The target is holo-[acyl-carrier-protein] synthase from Corynebacterium.

Target sequence: MFVGIDVVHVSAFSDQLEIPGSRFLEVFHPAELRRASAKPRRAEHLAGLWAAKEAFIKAWSQSRYGQAPLIAADAVVWADIEVVPDAWGRVKLQLHGDLPDNLHPEISISHDGDYATAICLVSPTP

Starting minibinder sequence: GEEELIEAKKNLEEKLKIVREYLNNPEVKLSEEAREEFLEAKEEFKKRSAPYPYSGKNYGFNIRMVLFDSRKLAEELIEKRKEQQ

Predicted complex (target, then binder):
């Protein structure tokens, strides 16, 4: 079992989203963007999703400790790491594309003040 | 080290502003020099960030966000050039 954690400063995150001509929204799966459009504090919600994606990449990278990463940092397809809510707001990761299906990620997201944080655990199987 | 990473980010951000304006405004032109300067700045940032992608340190920017945005814009530059043949 391997762990990753990330903390996102929501105001700084929002400023980066608002840079004219930025492509950063493309890190989100279209379903994530669609769900976020219904939220009263869209940037805060997206910051939590970004924290979860970062936590997952860190957890996966931790499973490779002492070895070169399998995916270059600039080659990650972030939209393939989808945060999916249930009807009660609990979340899971849905992995798409070429991401491995043997990682079994588990996530949790929390918000407090101007911060969003996420933890991810991965439990790779042979 | 870290000083070179911070300088590489600063230089890349200057070039990113120019490329973003070009890609999002049909009347704006991009010189071959500006294109090459952007691509060089992107590769330099990638090089300087390679030891740090999993660091928890706050540099005032997120390395992975910068890598993603610069890669997407570079891909769009390449695609736009093909369309202009």
């Amino acid at each position: 079992m391997f762990v990753g954690i990330d903390v996102v400063h929501v105001s700084a995150f929002s400023d980066q989203l608002e840079i004219p001509g930025s492509r950063f929204l493309e890190v989100f799966h279209p379903a994530e963007l669609r769900r976020a459009s219904a939220k009263p504090r869209r940037a805060e919600h997206l910051a939590g999703l970004w924290a979860a994606k970062e936590a997952f990449i860190k957890a996966w990278s931790q499973s490779r400790y002492g070895q070169a990463p399998l995916i270059a940092a600039d080659a990650v397809v972030w939209a393939d790491i989808e945060v999916v809510p249930d009807a009660w707001g609990r979340v899971k990761l849905q992995l798409h594309g070429d991401l491995p299906d043997n990682l079994h990620p588990e996530i949790s997201i929390s918000h407090d003040g101007d911060y969003a944080t996420a933890i991810c655990l991965v439990s790779p199987t042979p | 080290g870290e000083e070179e990473l911070i300088e590489a980010k600063k230089n890349l951000e200057e070039k990113l502003k120019i490329v973003r304006e070009y890609l999002n405004n049909p009347e704006v032109k991009l010189s071959e020099e500006a294109r090459e300067e952007f691509l060089e700045a992107k590769e330099e940032f990638k090089k300087r960030s390679a030891p740090y992608p999993y660091s928890g340190k706050n540099y005032g920017f997120n390395i992975r966000m910068v890598l993603f945005d610069s890669r997407k814009l570079a891909e769009e530059l390449i695609e736009k050039r093909k369309e202009q043949q």

All structures and binding effects here are computed predictions that only experiments could confirm.

The first step introduced K46Y+R64G+D69I into the binder. K46, on helix 2, had formed a salt bridge with target D74. On helix 3, R64 had paired with target E54 and lain against W78, while D69 had hydrogen-bonded to the backbone of target R23. The variant was a far poorer predicted binder, so the starting design remained the incumbent. No reliable complex emerged, perhaps because several polar anchors vanished together.

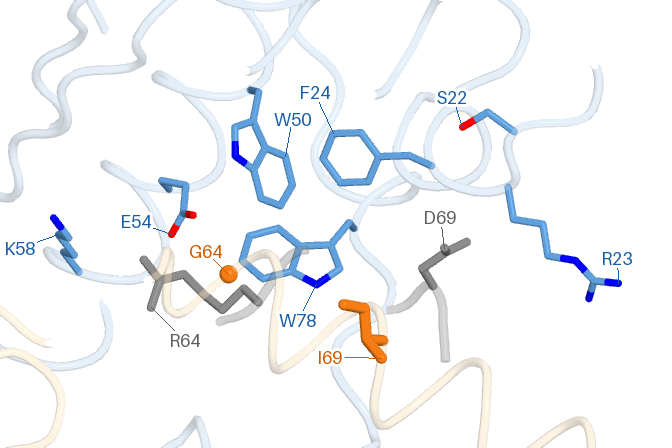
R64G and D69I near target R23, E54 and W78, with old side chains in gray, new ones in orange and target residues in blue. Dashes in these pictures mark polar contacts in a single prediction; the text follows the consensus of the predictions, so the two can differ.

Step 2 tested M65F on helix 3, where the methionine had touched target Q16, F24 and W50. Predicted affinity was much lower. The binder could not be placed with confidence; a rigid ring may be too bulky for a space that accommodated flexible methionine.

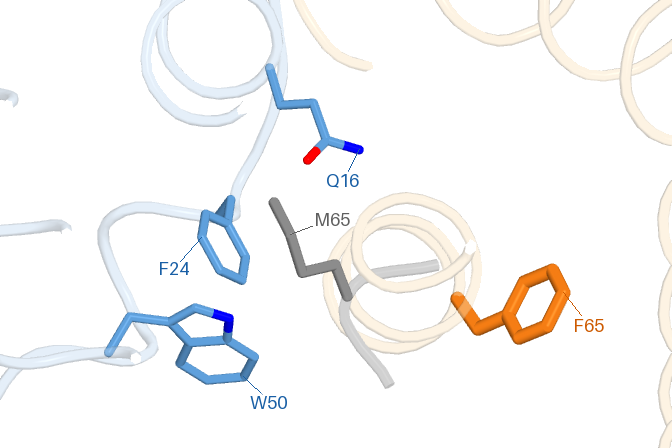
M65F overlaid on the incumbent's pose, beside target Q16, F24 and W50.

Step 3 combined R64M+K72N+L73Q, all on helix 3. R64 had contacted target E54 and W78, K72 and L73 had both rested against target R23, and K72 had also formed a salt bridge with target E26. The combination scored far below the incumbent. Its binding mode was unresolved, plausibly reflecting the loss of both charge pairing and nonpolar contact.

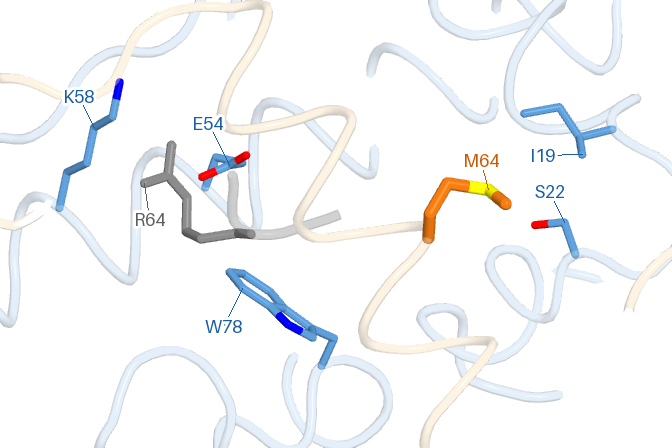
R64M superimposed on the incumbent's pose, near target E54, K58 and W78.

Next came K46I+N62S+F68Y. K46 had paired with target D74, loop residue N62 had hydrogen-bonded to target E54, and F68 on helix 3 had sat among target F24, E26, V27 and W78. The set was predicted to be neutral and was not kept. I46 made no lasting contact, while S62 preserved the hydrogen bond. Y68 exchanged target F24 for R23 and added a hydrogen bond to E26, and binder R71 settled against target D74. These gains may have offset the lost salt bridge.

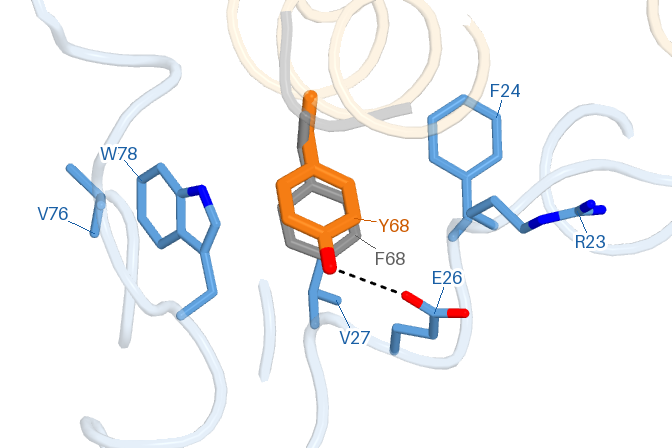
F68Y among target R23, F24, E26, V27 and W78.

In step 5, R71K+K72E+E76R rearranged the charged residues of helix 3. R71 had hydrogen-bonded to the backbone of target D74, while K72 and E76 had formed salt bridges with target E26 and R23, respectively. The mutations were predicted to be strongly deleterious. No dependable pose was found, probably because the reversals set like charges against each other.

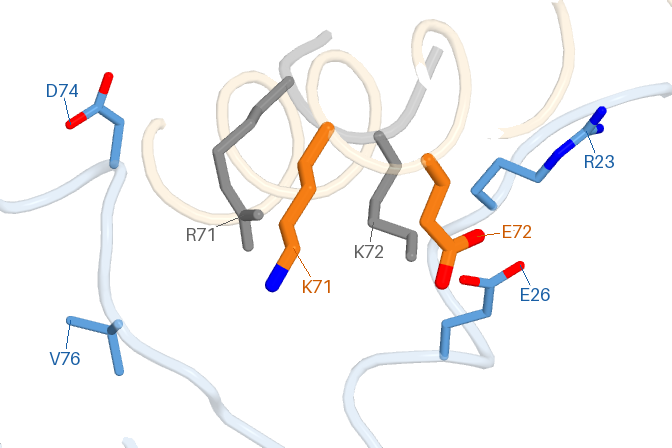
K72E and R71K overlaid on the incumbent's pose, with target R23, E26 and D74.

Step 6 made the single mutation F68L, replacing the ring that had met target F24, E26, V27 and W78. This design scored below the incumbent. Of those partners, leucine reached only W78. Binder R64 gained contact with target W50, but binder K46 and Y54 lost their packing against target D74 and P69, respectively. A broad aromatic side chain seemed necessary to span this patch, consistent with the earlier tolerance of tyrosine.

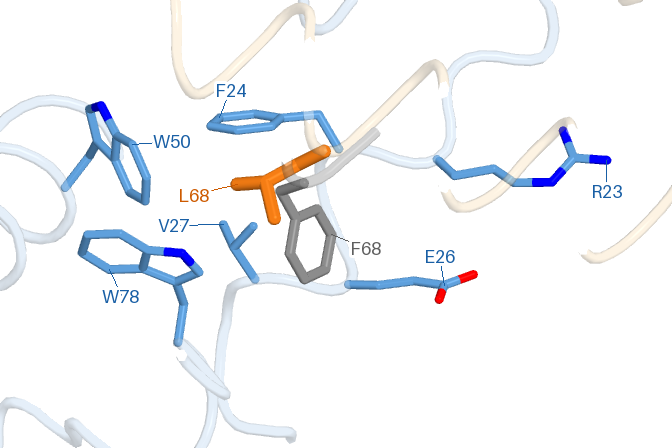
F68L with target F24, E26, V27 and W78.

Step 7 applied R64I+K72D+L73Q. The arginine had engaged target E54 and W78, the lysine target E26 and R23, and the leucine target R23. Predicted affinity was far lower. As in step 3, the complex was too uncertain to interpret, and any effect at binder position 64 could not be separated from those at 72 and 73.

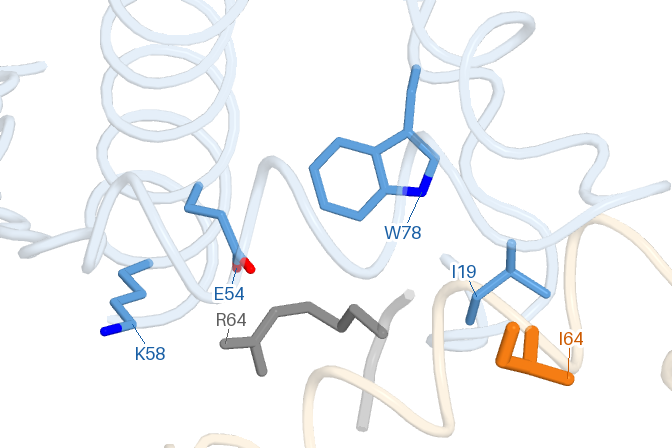
R64I placed on the incumbent's pose, near target E54, K58 and W78.

Step 8 tested K72D alone, changing the lysine that had lain along target R23 and paired with E26. The result was a poorer predicted binder, though the drop was smaller than in step 7. Its placement was again uncertain. Repulsion from target E26 was a likely cause, and a short aspartate would also offer less surface to target R23.

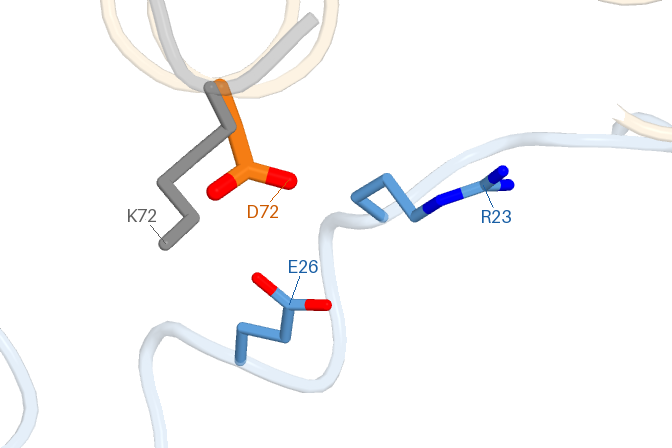
K72D beside target R23 and E26.

Step 9 moved to helix 1 with R20H, where arginine had rested on I19 and G21 in a target loop. This mutation scored far below the incumbent. No trustworthy arrangement of the chains remained. The arginine had formed no salt bridge, so its long, flexible reach may have been what histidine could not replace.

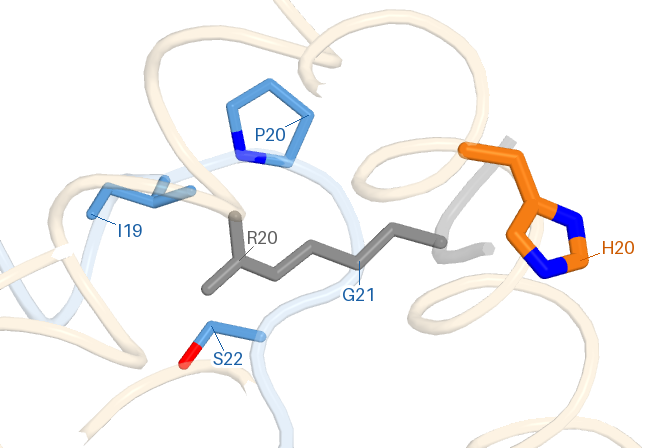
R20H overlaid on the incumbent's pose, along target I19, P20, G21 and S22.

In step 10, L67F enlarged a helix 3 residue that had touched target A73 and D74. Predicted affinity was essentially unchanged, and the incumbent stayed. F67 contacted only target D74, against which binder K46 no longer packed. Meanwhile, binder R64 reached target W50 and binder D69 hydrogen-bonded to target S22, suggesting a roughly even trade.

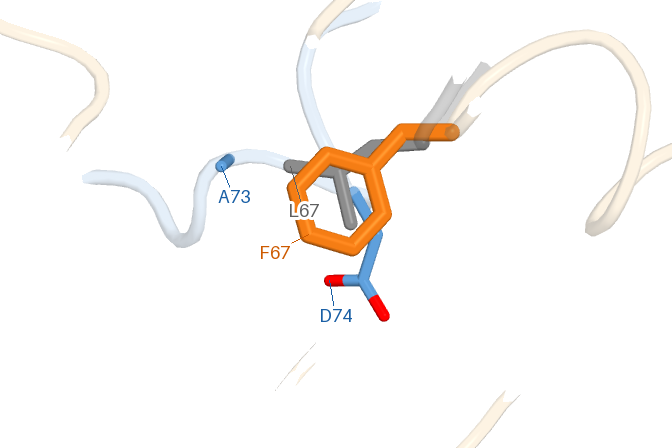
L67F next to target A73 and D74.

Step 11 brought together R20Y+R64G+R71K. These arginines had contacted, in order, target I19 and G21, target E54 and W78, and the backbone of target D74. The variant was a much poorer predicted binder. It had no well-defined pose. A ring at position 20 may have been unsuitable, as in step 9, but glycine could also have loosened helix 3 and left target W78 uncovered.

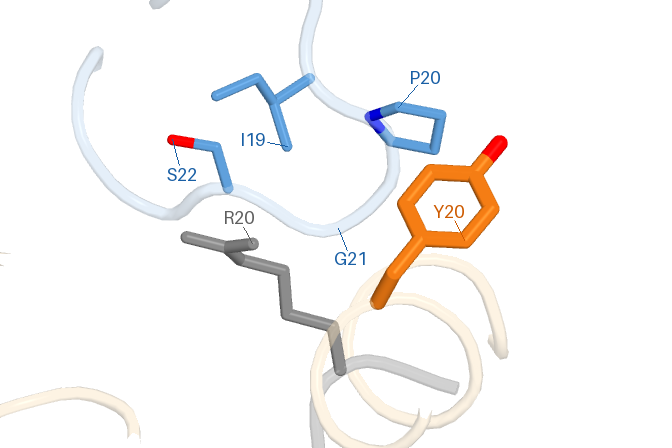
R20Y superimposed on the incumbent's pose, by target I19, P20, G21 and S22.

Step 12 was D69E, lengthening the helix 3 side chain that had hydrogen-bonded to the backbone of target R23. It was predicted to be beneficial, and the variant became the incumbent. E69 retained that bond while also packing against target S22 and R23. The extra methylene probably supplied contact surface while leaving the carboxylate able to reach the backbone.

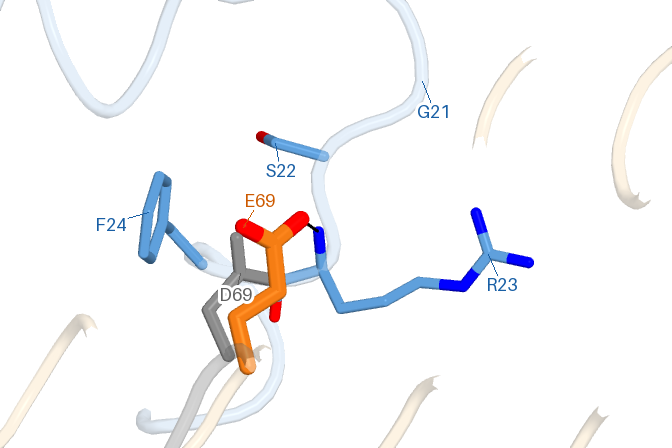
D69E alongside target G21, S22, R23 and F24.

On this background, step 13 introduced R35E+N62S+L73Q. R35 on helix 2 had made no persistent target contact, N62 had bonded to target E54, and L73 had leaned on target R23. Predicted affinity was much lower. The model gave no credible interface. Because N62S had been tolerated in step 4, and every variant carrying L73Q had fared badly, loss of the leucine's nonpolar surface was a reasonable suspect, although R35E could not be excluded.

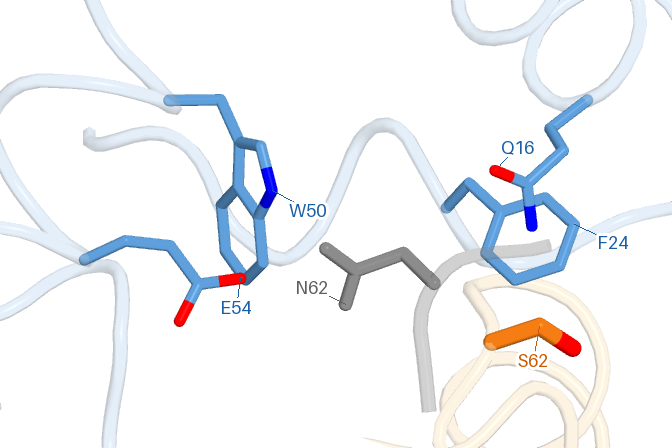
N62S overlaid on the incumbent's pose, near target W50 and E54.

Step 14 tested K42F+P53A+E69D. K42 on helix 2 had lacked a regular partner, loop residue P53 had grazed target A73, and E69 had engaged target S22 and R23. The variant scored level with the incumbent and was not retained. F42 brushed target D74, and A53 had no stable contact. D69 kept its backbone bond and its contact with target S22 but stopped packing against R23, and binder N24 lost its hydrogen bond to that arginine. The contacts did not explain why reversing step 12 cost nothing here.

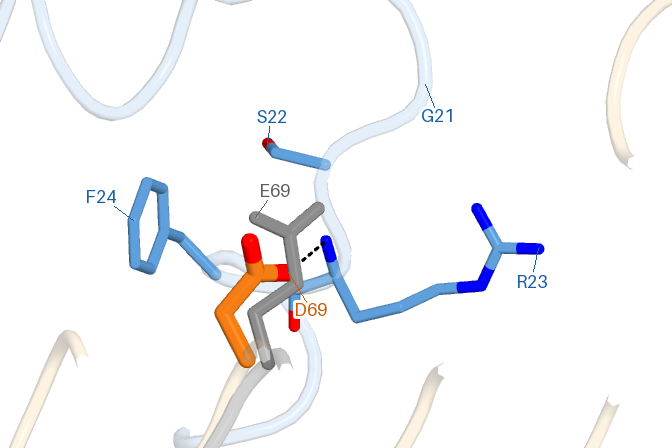
E69D with target G21, S22, R23 and F24.

Step 15 made Y54Q+N62V+R71N. In the binder's loop, Y54 had lain against target I57, S61 and P69, and N62 had bonded to target E54; on helix 3, R71 had bonded to the backbone of target D74. The set was predicted to be deleterious. Q54 and V62 made no sustained contact, N71 only skimmed target D74, and binder L67 lost that residue. New contacts from binder F61 and R64 to target A12 and W50, respectively, apparently could not replace the aromatic packing and hydrogen bonds.

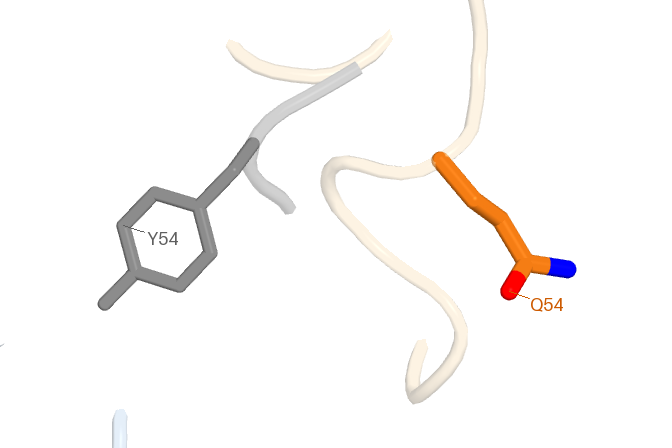
Y54Q with the earlier binder overlaid on the new pose and no target residue near enough to draw.

In step 16, M65A shortened the methionine that touched target F24 and W50 in the incumbent. The mutation was predicted to be neutral and was not adopted. Alanine still reached target F24. Together with step 2, this suggested that the site tolerated a loss of volume much more readily than a gain.

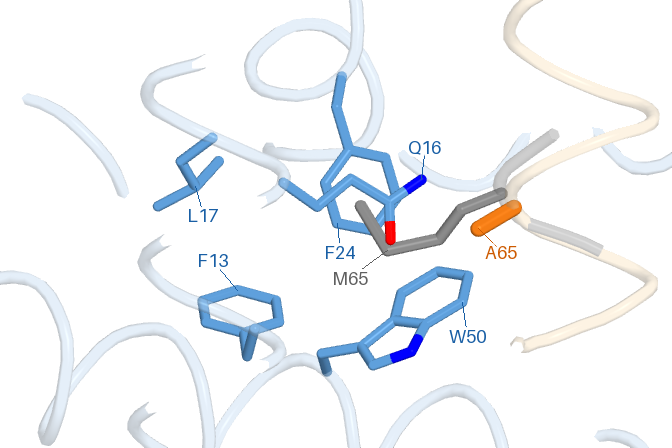
M65A near target Q16, F24 and W50.

Step 17 combined P53V+N62S+M65A. The proline had lightly touched target A73, the asparagine had bonded to target E54, and the methionine had met target F24 and W50. This design scored above the incumbent and replaced it. V53 packed against target A73, while S62 and A65 kept their predecessors' partners. Binder F61 gained target Q16 and F24, although binder E69 lost its packing with target S22 and R23. Smaller residues at 62 and 65 may have let the loop settle closer, but valine was never tested alone, so the credit belonged to the combination.

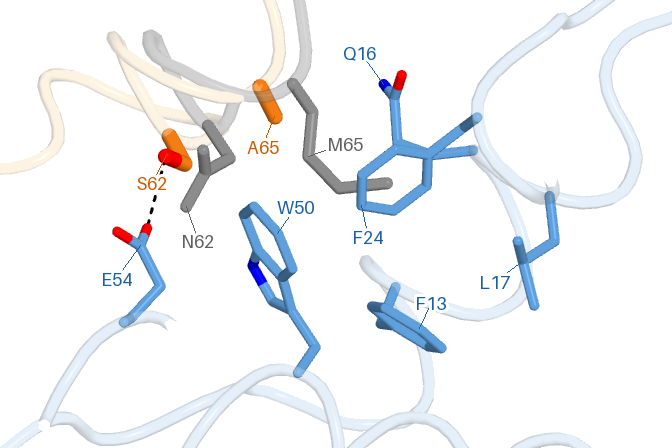
M65A and N62S with target Q16, F24, W50 and E54.

Step 18 introduced R64F. The arginine had touched target W78 and formed a salt bridge with E54, but had also sat near the positive charge of target K58. Predicted affinity was higher, and the mutation was kept. F64 nestled among target W50, E54, I57, A73 and W78. Binder E69 recovered its packing and added a hydrogen bond to the backbone of target F24, while binder F61 lost its new contacts and A65 lost target W50. Filling a largely hydrophobic pocket and removing charge repulsion probably outweighed the salt bridge. The earlier glycine, methionine and isoleucine variants did not contradict this, since all carried other mutations and none offered a ring here.

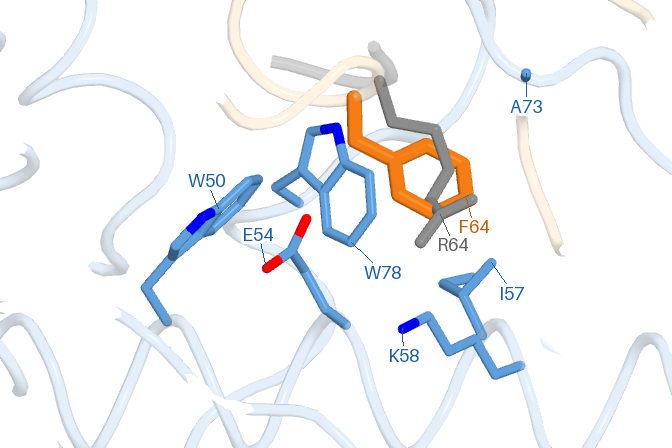
R64F among target W50, E54, I57, K58, A73 and W78.

The best design overall carried P53V+N62S+R64F+M65A+D69E. It was a far better predicted binder than the starting design, with a confidently modelled interface.

Final sequence: GEEELIEAKKNLEEKLKIVREYLNNPEVKLSEEAREEFLEAKEEFKKRSAPYVYSGKNYGFSIFAVLFESRKLAEELIEKRKEQQ

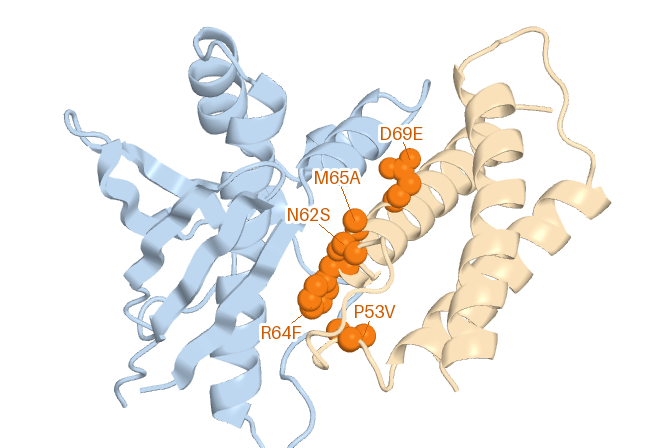
The final complex, with the target in pale blue, the binder in pale orange and the side chains that differ from the start as orange spheres.

For this target, the predictions favored a binder whose helix 3 presented aromatic rings around target W78: phenylalanine at 64, reaching target W50 and I57, and phenylalanine or possibly tyrosine at 68, reaching target V27. Alanine sufficed at binder position 65. Farther along the helix, they favored glutamate at 69 against the backbone of target R23 and F24, lysine at 72 opposite target E26, and leucine at 73 and glutamate at 76 against target R23.

Around this core, the preferred design kept a long arginine at 20 on target I19 and G21, valine at 53 on target A73, tyrosine at 54 on target S61 and P69, and a small hydrogen-bond donor at 62 for target E54. Binder K46, L67 and R71 surrounded target D74, with 46 and 67 appearing tolerant of change. The predictions argued against histidine at 20, a bulky ring at 65, leucine at 68 and negative charge at 72. On the weaker evidence of combined mutations, they also disfavored glutamine at 73 and the joint loss of the ring at 54 and the hydrogen bonds at 62 and 71.